# Fitting a nanobody to a discoidin domain protein

The target was a discoidin domain-containing protein from Cohaesibacter, or possibly one domain of it.

Target sequence: MRLFPSSLPHIWNASRPLACLIPLLGFTMSAEAGNCDRIHYGTELVDDVTYCASSILPNSRVATYRPGNLEGWGLSKAHRAWCEGAYGSGEGEWVAMQVRPGTRIRKIMFLNGYQKSNKSYRENARARDITIETDQGARFSHRLDDRPGVQEVYLGGWHDVQTLRVYIETIYPGSRYDDLCLSGMALDFEDLRDFEYQQQ

Starting nanobody: EVQLQESGGGLVQAGGSLRLSCAASGSVSSMLAAGWYRQAPGKQREVVAVILWFGIPLYVDSVKGRFTISRDNAKNTVYLQMNSLKPEDTAVYYCNVVVWDDRVYEEWGKGTLVTVSS

A model of the two together, with the target as the first chain:
Amino acid sequence: MRLFPSSLPHIWNASRPLACLIPLLGFTMSAEAGNCDRIHYGTELVDDVTYCASSILPNSRVATYRPGNLEGWGLSKAHRAWCEGAYGSGEGEWVAMQVRPGTRIRKIMFLNGYQKSNKSYRENARARDITIETDQGARFSHRLDDRPGVQEVYLGGWHDVQTLRVYIETIYPGSRYDDLCLSGMALDFEDLRDFEYQQQ
Amino acid sequence: EVQLQESGGGLVQAGGSLRLSCAASGSVSSMLAAGWYRQAPGKQREVVAVILWFGIPLYVDSVKGRFTISRDNAKNTVYLQMNSLKPEDTAVYYCNVVVWDDRVYEEWGKGTLVTVSS
């Protein structure tokens, strides 16, 4: 296989390689910053993805709301979501992903809200304005559409990423619940390879 | 409503290859995932390969390196390329897709028989 260990943005950072380059506080680390779930894939393009969140809604009788659910419709047949567990409607909450190995991307894909059904989508809050920050210091603002389905957020070029964090700045209110939910957040791991193929 | 049409099954000698296809038609707003499952006689249906909504393929250990799942989004079609086939691969193979259309739901194909002879 043609590997892109070219995602080798090796940074000789003696102290805190992921957090030291960002003027804001670190992420993905402390228990106060949220909980993490690792998903192992073991493929040529991705070995694992670790999803973390600032808070987690306590389990219901029928569902869990952990950040690993941001895989979307992945290894589980049940469609699930991450939902924040903090006071309020979700402003200031965040989700993060760490990918191993690091990769280069120009877009991030989202499944906004709780996309079990149109009912669950409307009853829970959805993200509106988000801020995306990468471990290389890139920062992007974007307004997500208030709709189910896949949304692609383009970053205005290619960026090396090992870790990224998405802050929820504003929300679309839920018709019944205050909880903010997301059903998926993913990178297009094949995009760089496909782009380079088309350049030949 | 999503409808699935499978093709490509048949009889093949051990060591041979087959390519299964599963074409999805109807009201497909977003394909969240697709996969192939198989059921050998007297066995439970098992996953063979899945391709996730963001494009990552996953395989059961017994087929890694021999089978390749792929999809063509323009044709709403999922493929399973099966190489180096073994008699234990004999089964009915089922296509499965997960779609969004007002809600998340699954649809299954009717199955296509693969027989691998010694």

The site on the target combined strand residues, including M109 to L111 and G184 to A186, with loops bearing Y41, W73 and K116, and the helical residues E71 and N118. Numbering is sequential along each chain and follows no antibody scheme. All structures and effects on binding were computed, not measured.

## CDR2 and the neighbouring loops

Round 1 made L52I/F54Y in CDR2, where L52 rested against the target's Y41 and G74, and F54 against its E71, A186 and F189. Predicted affinity was far lower than at the start. I52 only grazed the target and Y54 lay on target M109, suggesting that altered branching, an added hydroxyl or both spoiled the fit.

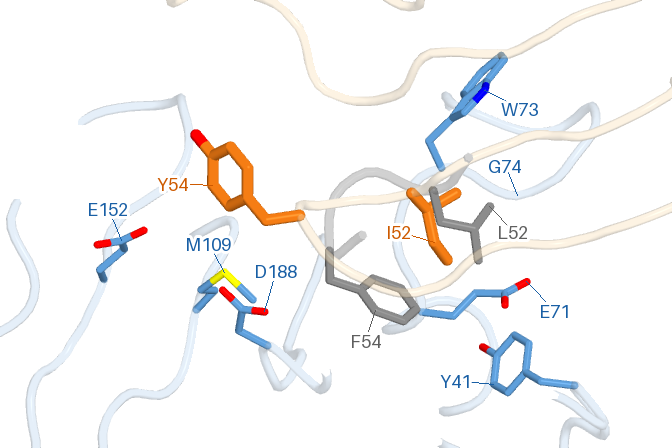
L52I/F54Y, with old side chains in gray, new ones in orange and target residues, including Y41, E71 and M109, in blue. The close-ups each come from a single predicted structure, whose polar contacts are dashed; the text follows the consensus of the predictions, so the two can differ.

Round 2 tried V28I/V104T. V28 in CDR1 had no steady partner, while V104 in CDR3 touched the target's W73 and H79 and shared a backbone hydrogen bond with its K116. Predicted affinity hardly moved, so the starting design remained the running best. T104 kept those contacts and added a hydrogen bond to the target's Q115 backbone, perhaps only repaying the cost of taking its hydroxyl out of water.

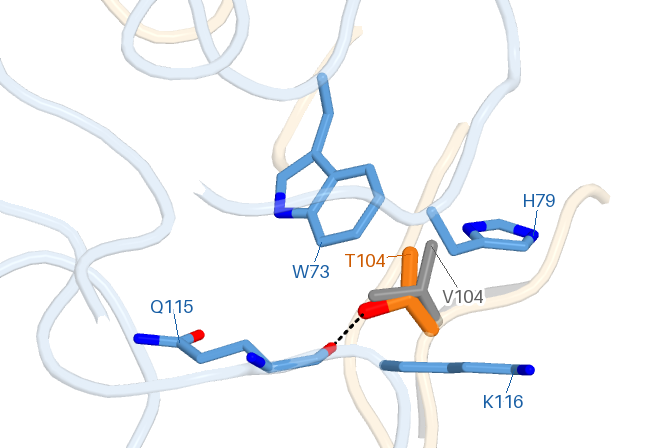
V104T beside target W73, H79, Q115 and K116.

In round 3, S30P/L58Y changed a CDR1 serine that brushed target G149 and V150 and a CDR2 leucine lying on target Y41 and L75. The pair lowered predicted affinity. P30 had no lasting contact, and Y58 kept only L75. Proline may have constrained its loop, or tyrosine may have been too bulky.

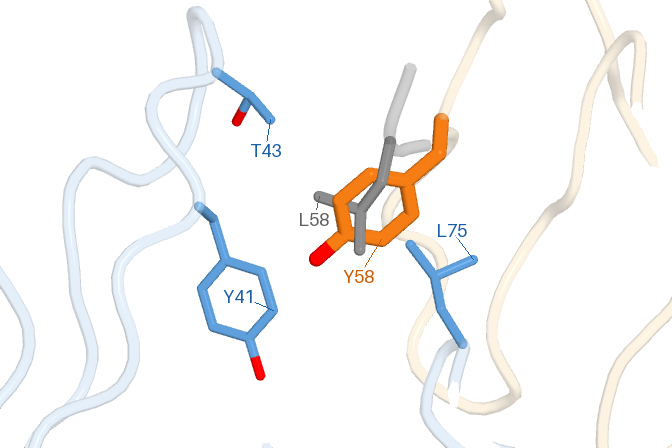
L58Y with target Y41, T43 and L75.

Round 4, L52G/R103E, replaced the leucine against target Y41 and G74 and a CDR3 arginine against target S117. Predicted affinity fell steeply. The nanobody shifted, with E103 still on S117 but G52 out of contact. Losing the leucine's support is a plausible cause, though the charge reversal could also have mattered.

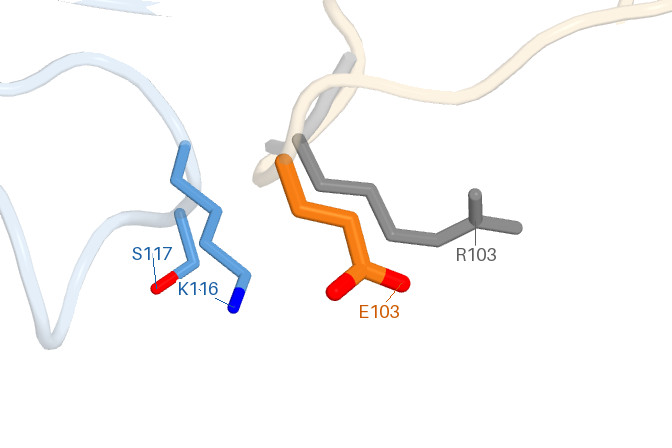
R103E near target K116 and S117.

## Facing the target's strands

Round 5 introduced W53T/D102H. W53 in CDR2 lay against target G72, M109, F110, L111, V150 and G184 to A186, and hydrogen-bonded to the target's E71 backbone. D102 in CDR3 bonded to target N118 through both backbone and side chain. The result was a far lower predicted affinity. H102 kept only the backbone bond. T53 bonded to the target's W73 backbone, but was probably too small and polar to cover the largely hydrophobic patch.

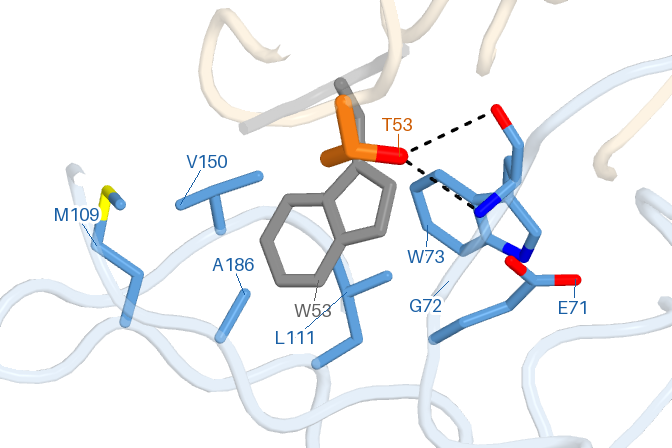
W53T among target E71, W73, M109, L111 and A186.

Round 6 combined S30H/F54I, at the serine skimming target G149 and V150 and the ring against target E71, A186 and F189. Predicted affinity came out lower. H30 settled on V150 and I54 on target M109 and A186, while the binder's V104 lost its backbone bond to target K116. Isoleucine may have been a poor substitute for a flat ring.

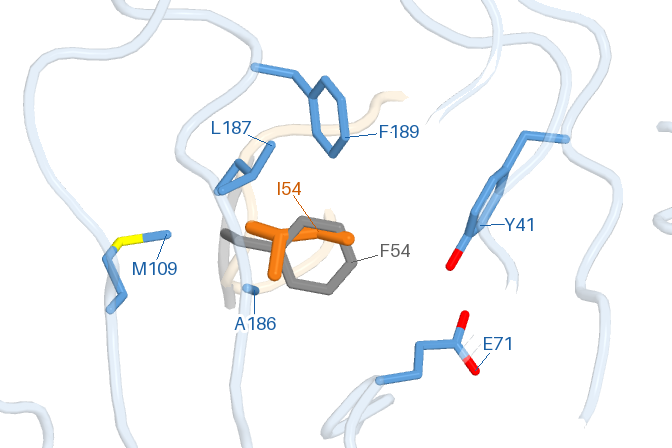
F54I with target E71, M109, A186 and F189.

Round 7 tested G55V/N96S. G55 in CDR2 lightly touched target E190, and N96 in CDR3 had no regular partner. Predicted affinity dropped sharply. S96 grazed target L75, V55 pressed on target M109 and D188, and the nanobody moved, with F54 leaving target A186 and F189. The loop may need glycine's small size or backbone freedom.

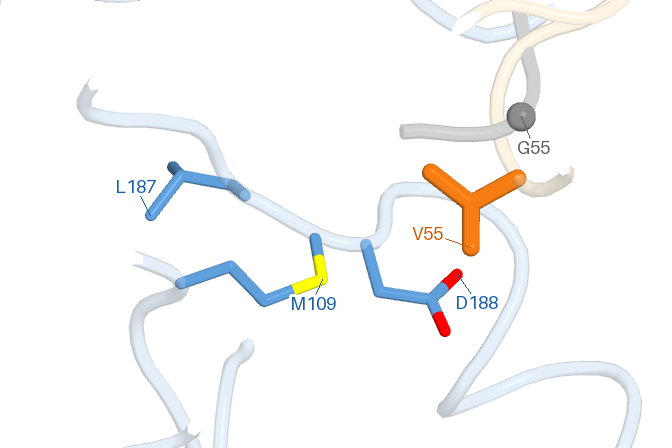
G55V beside target M109, L187 and D188.

## CDR3 and its partners across the interface

Round 8 placed two tryptophans, N96W/E106W, replacing the unengaged asparagine and a glutamate that formed a salt bridge with target K77. Predicted affinity was about the same, and neither was kept. W96 leaned on target L75, while W106 made only glancing contacts. New packing may have offset the lost bridge, or neither mattered much.

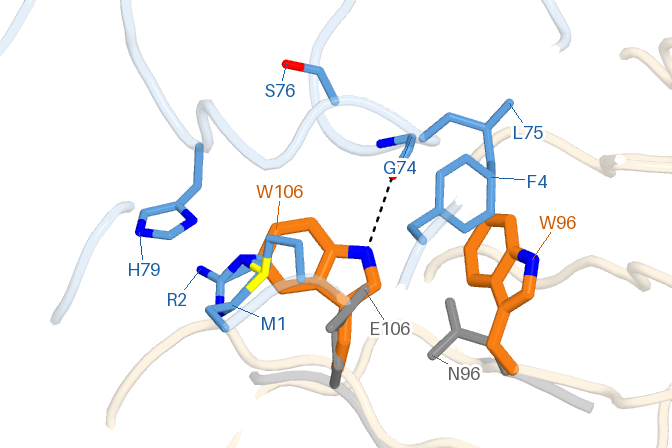
N96W/E106W near target M1, G74, L75 and S76.

Round 9 made S30E/D102Q, at the serine near target G149 and V150 and the aspartate bonded to target N118. Predicted affinity rose, and this became the running best. E30 still only brushed the same residues, and Q102 retained just the backbone bond. These contacts do not explain the gain.

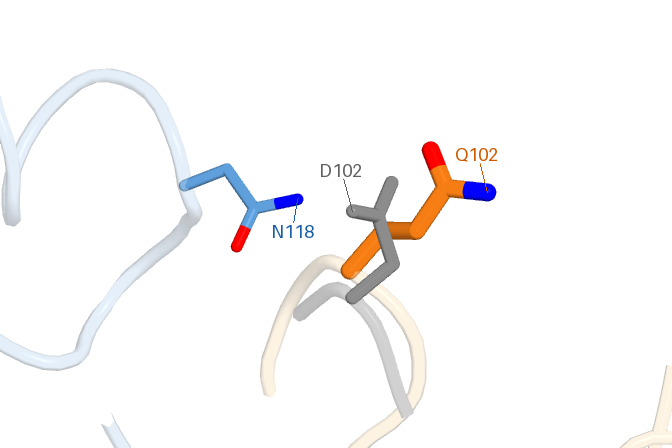
D102Q next to target N118.

On that background, round 10 tried P57V/R103T. P57 in CDR2 skimmed target T43 and E190, and R103 rested on target S117. This gave a lower predicted affinity. V57 grazed only T43, and T103 traded S117 for a bond to the target's K116 backbone. The binder's V104 stopped packing against K116, so lost packing may have outweighed the new bond.

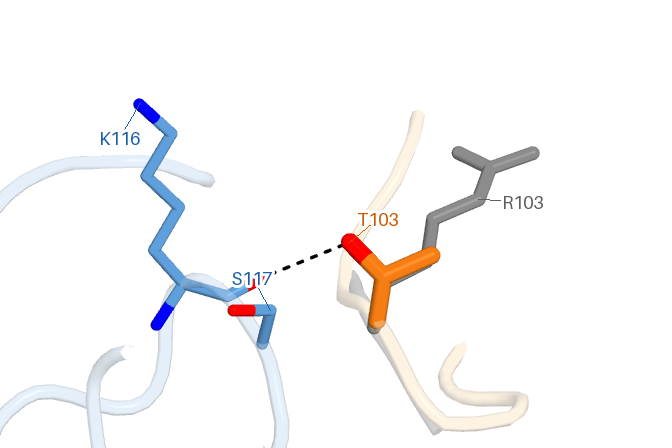
R103T with target K116 and S117.

## Along CDR2 and across to CDR3

Round 11, G55S/Y59F, altered the glycine near target E190 and a CDR2 tyrosine with no steady contact. Predicted affinity was much lower. S55 lightly met target D188 and E190, and F59 stayed clear. The contacts say little, but a backbone preference for glycine would fit both this and round 7.

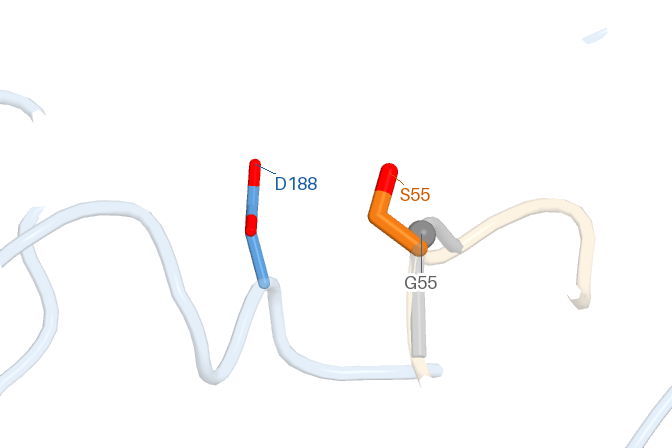
G55S beside target D188.

In round 12, W53L/Q102L replaced the tryptophan spread over the target's strands and the glutamine bonded to the target's N118 backbone. Predicted affinity plunged, and the nanobody could not be placed reliably. Leucine is hydrophobic but lacks tryptophan's broad ring and hydrogen-bond donor. That loss is the likely cause, although Q102L was not tested alone.

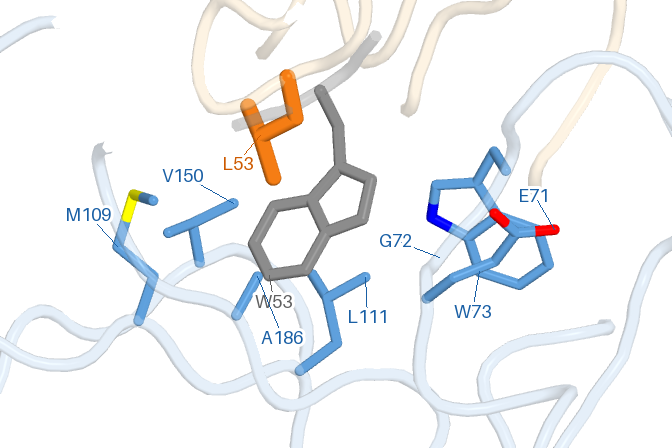
W53L with target E71, M109, L111, V150 and A186.

Round 13 brought P57T/V104T. P57 sat loosely by target T43 and E190, while V104 now touched target A78, H79 and K116. Predicted affinity was higher, and both threonines joined the running best. T57 remained peripheral. T104 gave up the valine's packing, kept its K116 backbone bond and added a bond to the target's Q115 backbone. Since that bond brought no net gain in round 2, P57T or the changed background may have contributed.

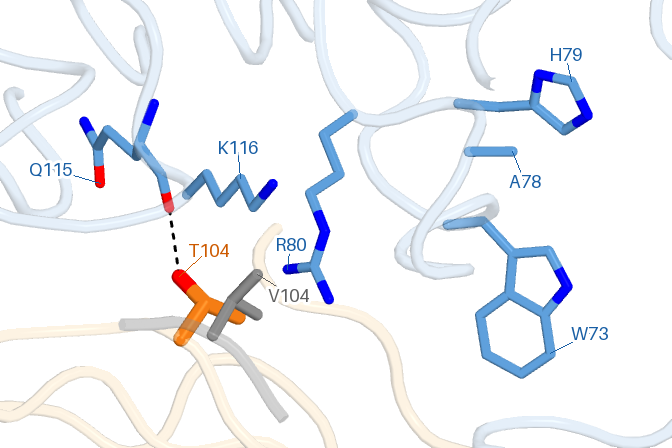
V104T among target A78, H79, Q115 and K116.

Round 14 made G55F/R103Q, at the glycine bordering target E190 and the arginine on target S117. Predicted affinity declined. Q103 held S117 and F55 met target D188, but the nanobody shifted, parting its F54 from target M109 and its I56 from target Y41. Again, a side chain at binder position 55 may have disturbed CDR2.

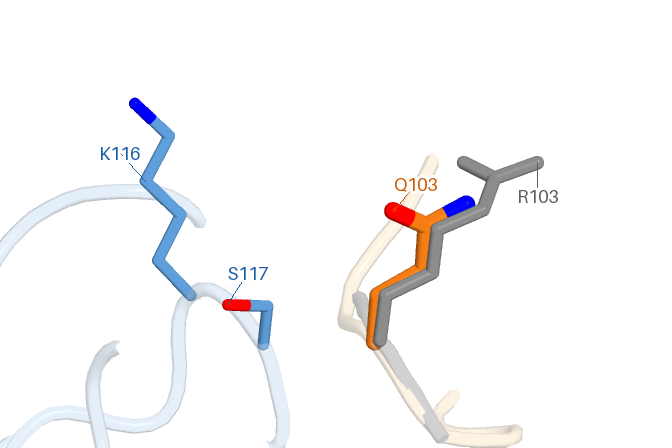
R103Q near target K116 and S117.

## Around the target's G72 to L75 loop

Round 15 tested N96M/T104W. N96 grazed target L3, and T104 bonded to the backbones of target Q115 and K116. Predicted affinity held roughly level, leaving the running best in place. M96 found no partner. W104 lost the K116 bond but bonded to Q115 and lay against target L75 and G149, possibly an even trade.

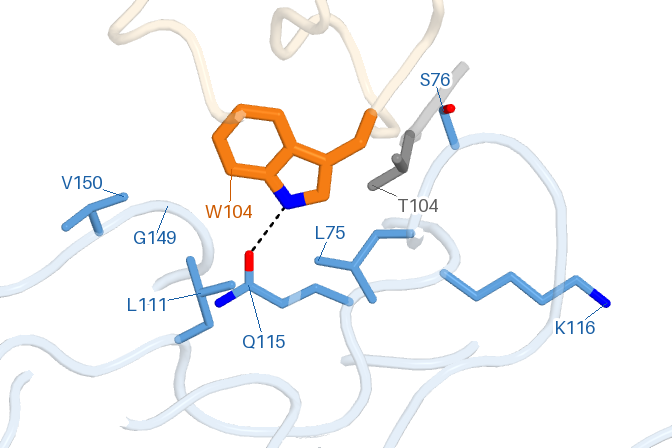
T104W with target L75, Q115, K116 and G149.

Round 16 paired V28I/A33N in CDR1, where neither old residue had a steady contact in the running best. Predicted affinity went up, and both mutations were kept. I28 stayed free, while N33 hydrogen-bonded to the target's G72 backbone. The nanobody also shifted, bringing F54 against target E71. An amide meeting an available backbone group is a plausible explanation, though A33N was not isolated.

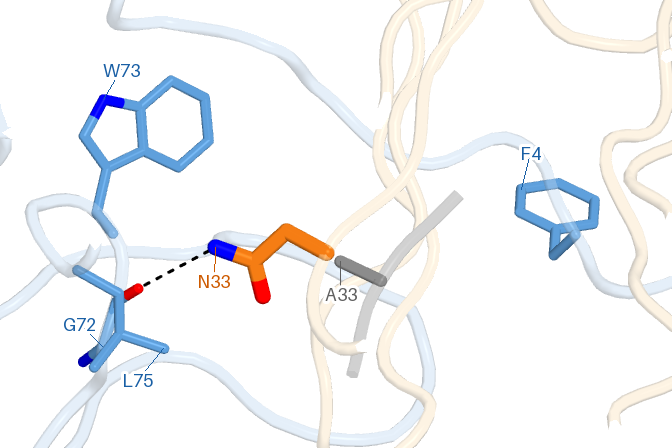
A33N beside target G72, W73 and L75.

## The whole interface

The best design overall came from round 16. It carried V28I/S30E/A33N/P57T/D102Q/V104T, with a confidently modelled interface and far higher predicted affinity than the start.

Final sequence: EVQLQESGGGLVQAGGSLRLSCAASGSISEMLNAGWYRQAPGKQREVVAVILWFGITLYVDSVKGRFTISRDNAKNTVYLQMNSLKPEDTAVYYCNVVVWDQRTYEEWGKGTLVTVSS

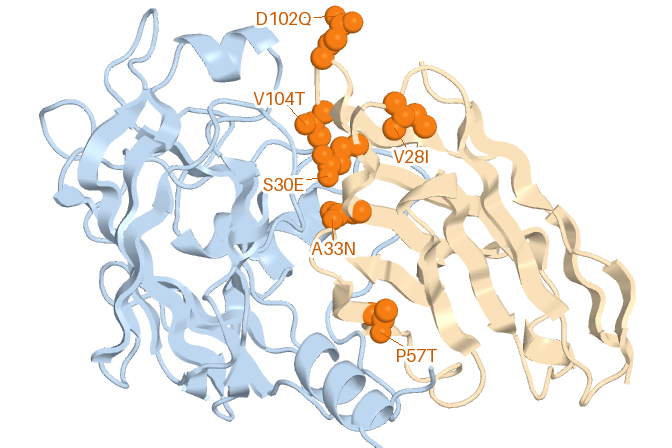
The final complex, with the target pale blue, the binder pale orange and side chains that differ from the start as orange spheres.

The predictions favor a binder that keeps its CDR2 core: tryptophan at 53 over the target's hydrophobic strands, phenylalanine at 54 beside it, leucine at 52 and 58, and glycine at 55. Every pair of mutations that altered one of these lowered predicted affinity, although none was changed alone.

Around that core, they favor polar side chains that reach the target's backbone. In the final model, the binder's E30, N33 and T104 bonded to target V150, G72 and Q115, respectively. CDR3 also supplied backbone bonds from positions 102 and 104, the never-mutated ring of W100, and R103 against target S117. Binder positions 96, 104 and 106 appeared tolerant even of tryptophan. The changes to avoid, on these predictions, are shrinking W53, adding a side chain at 55, and replacing L52, F54, L58 or R103.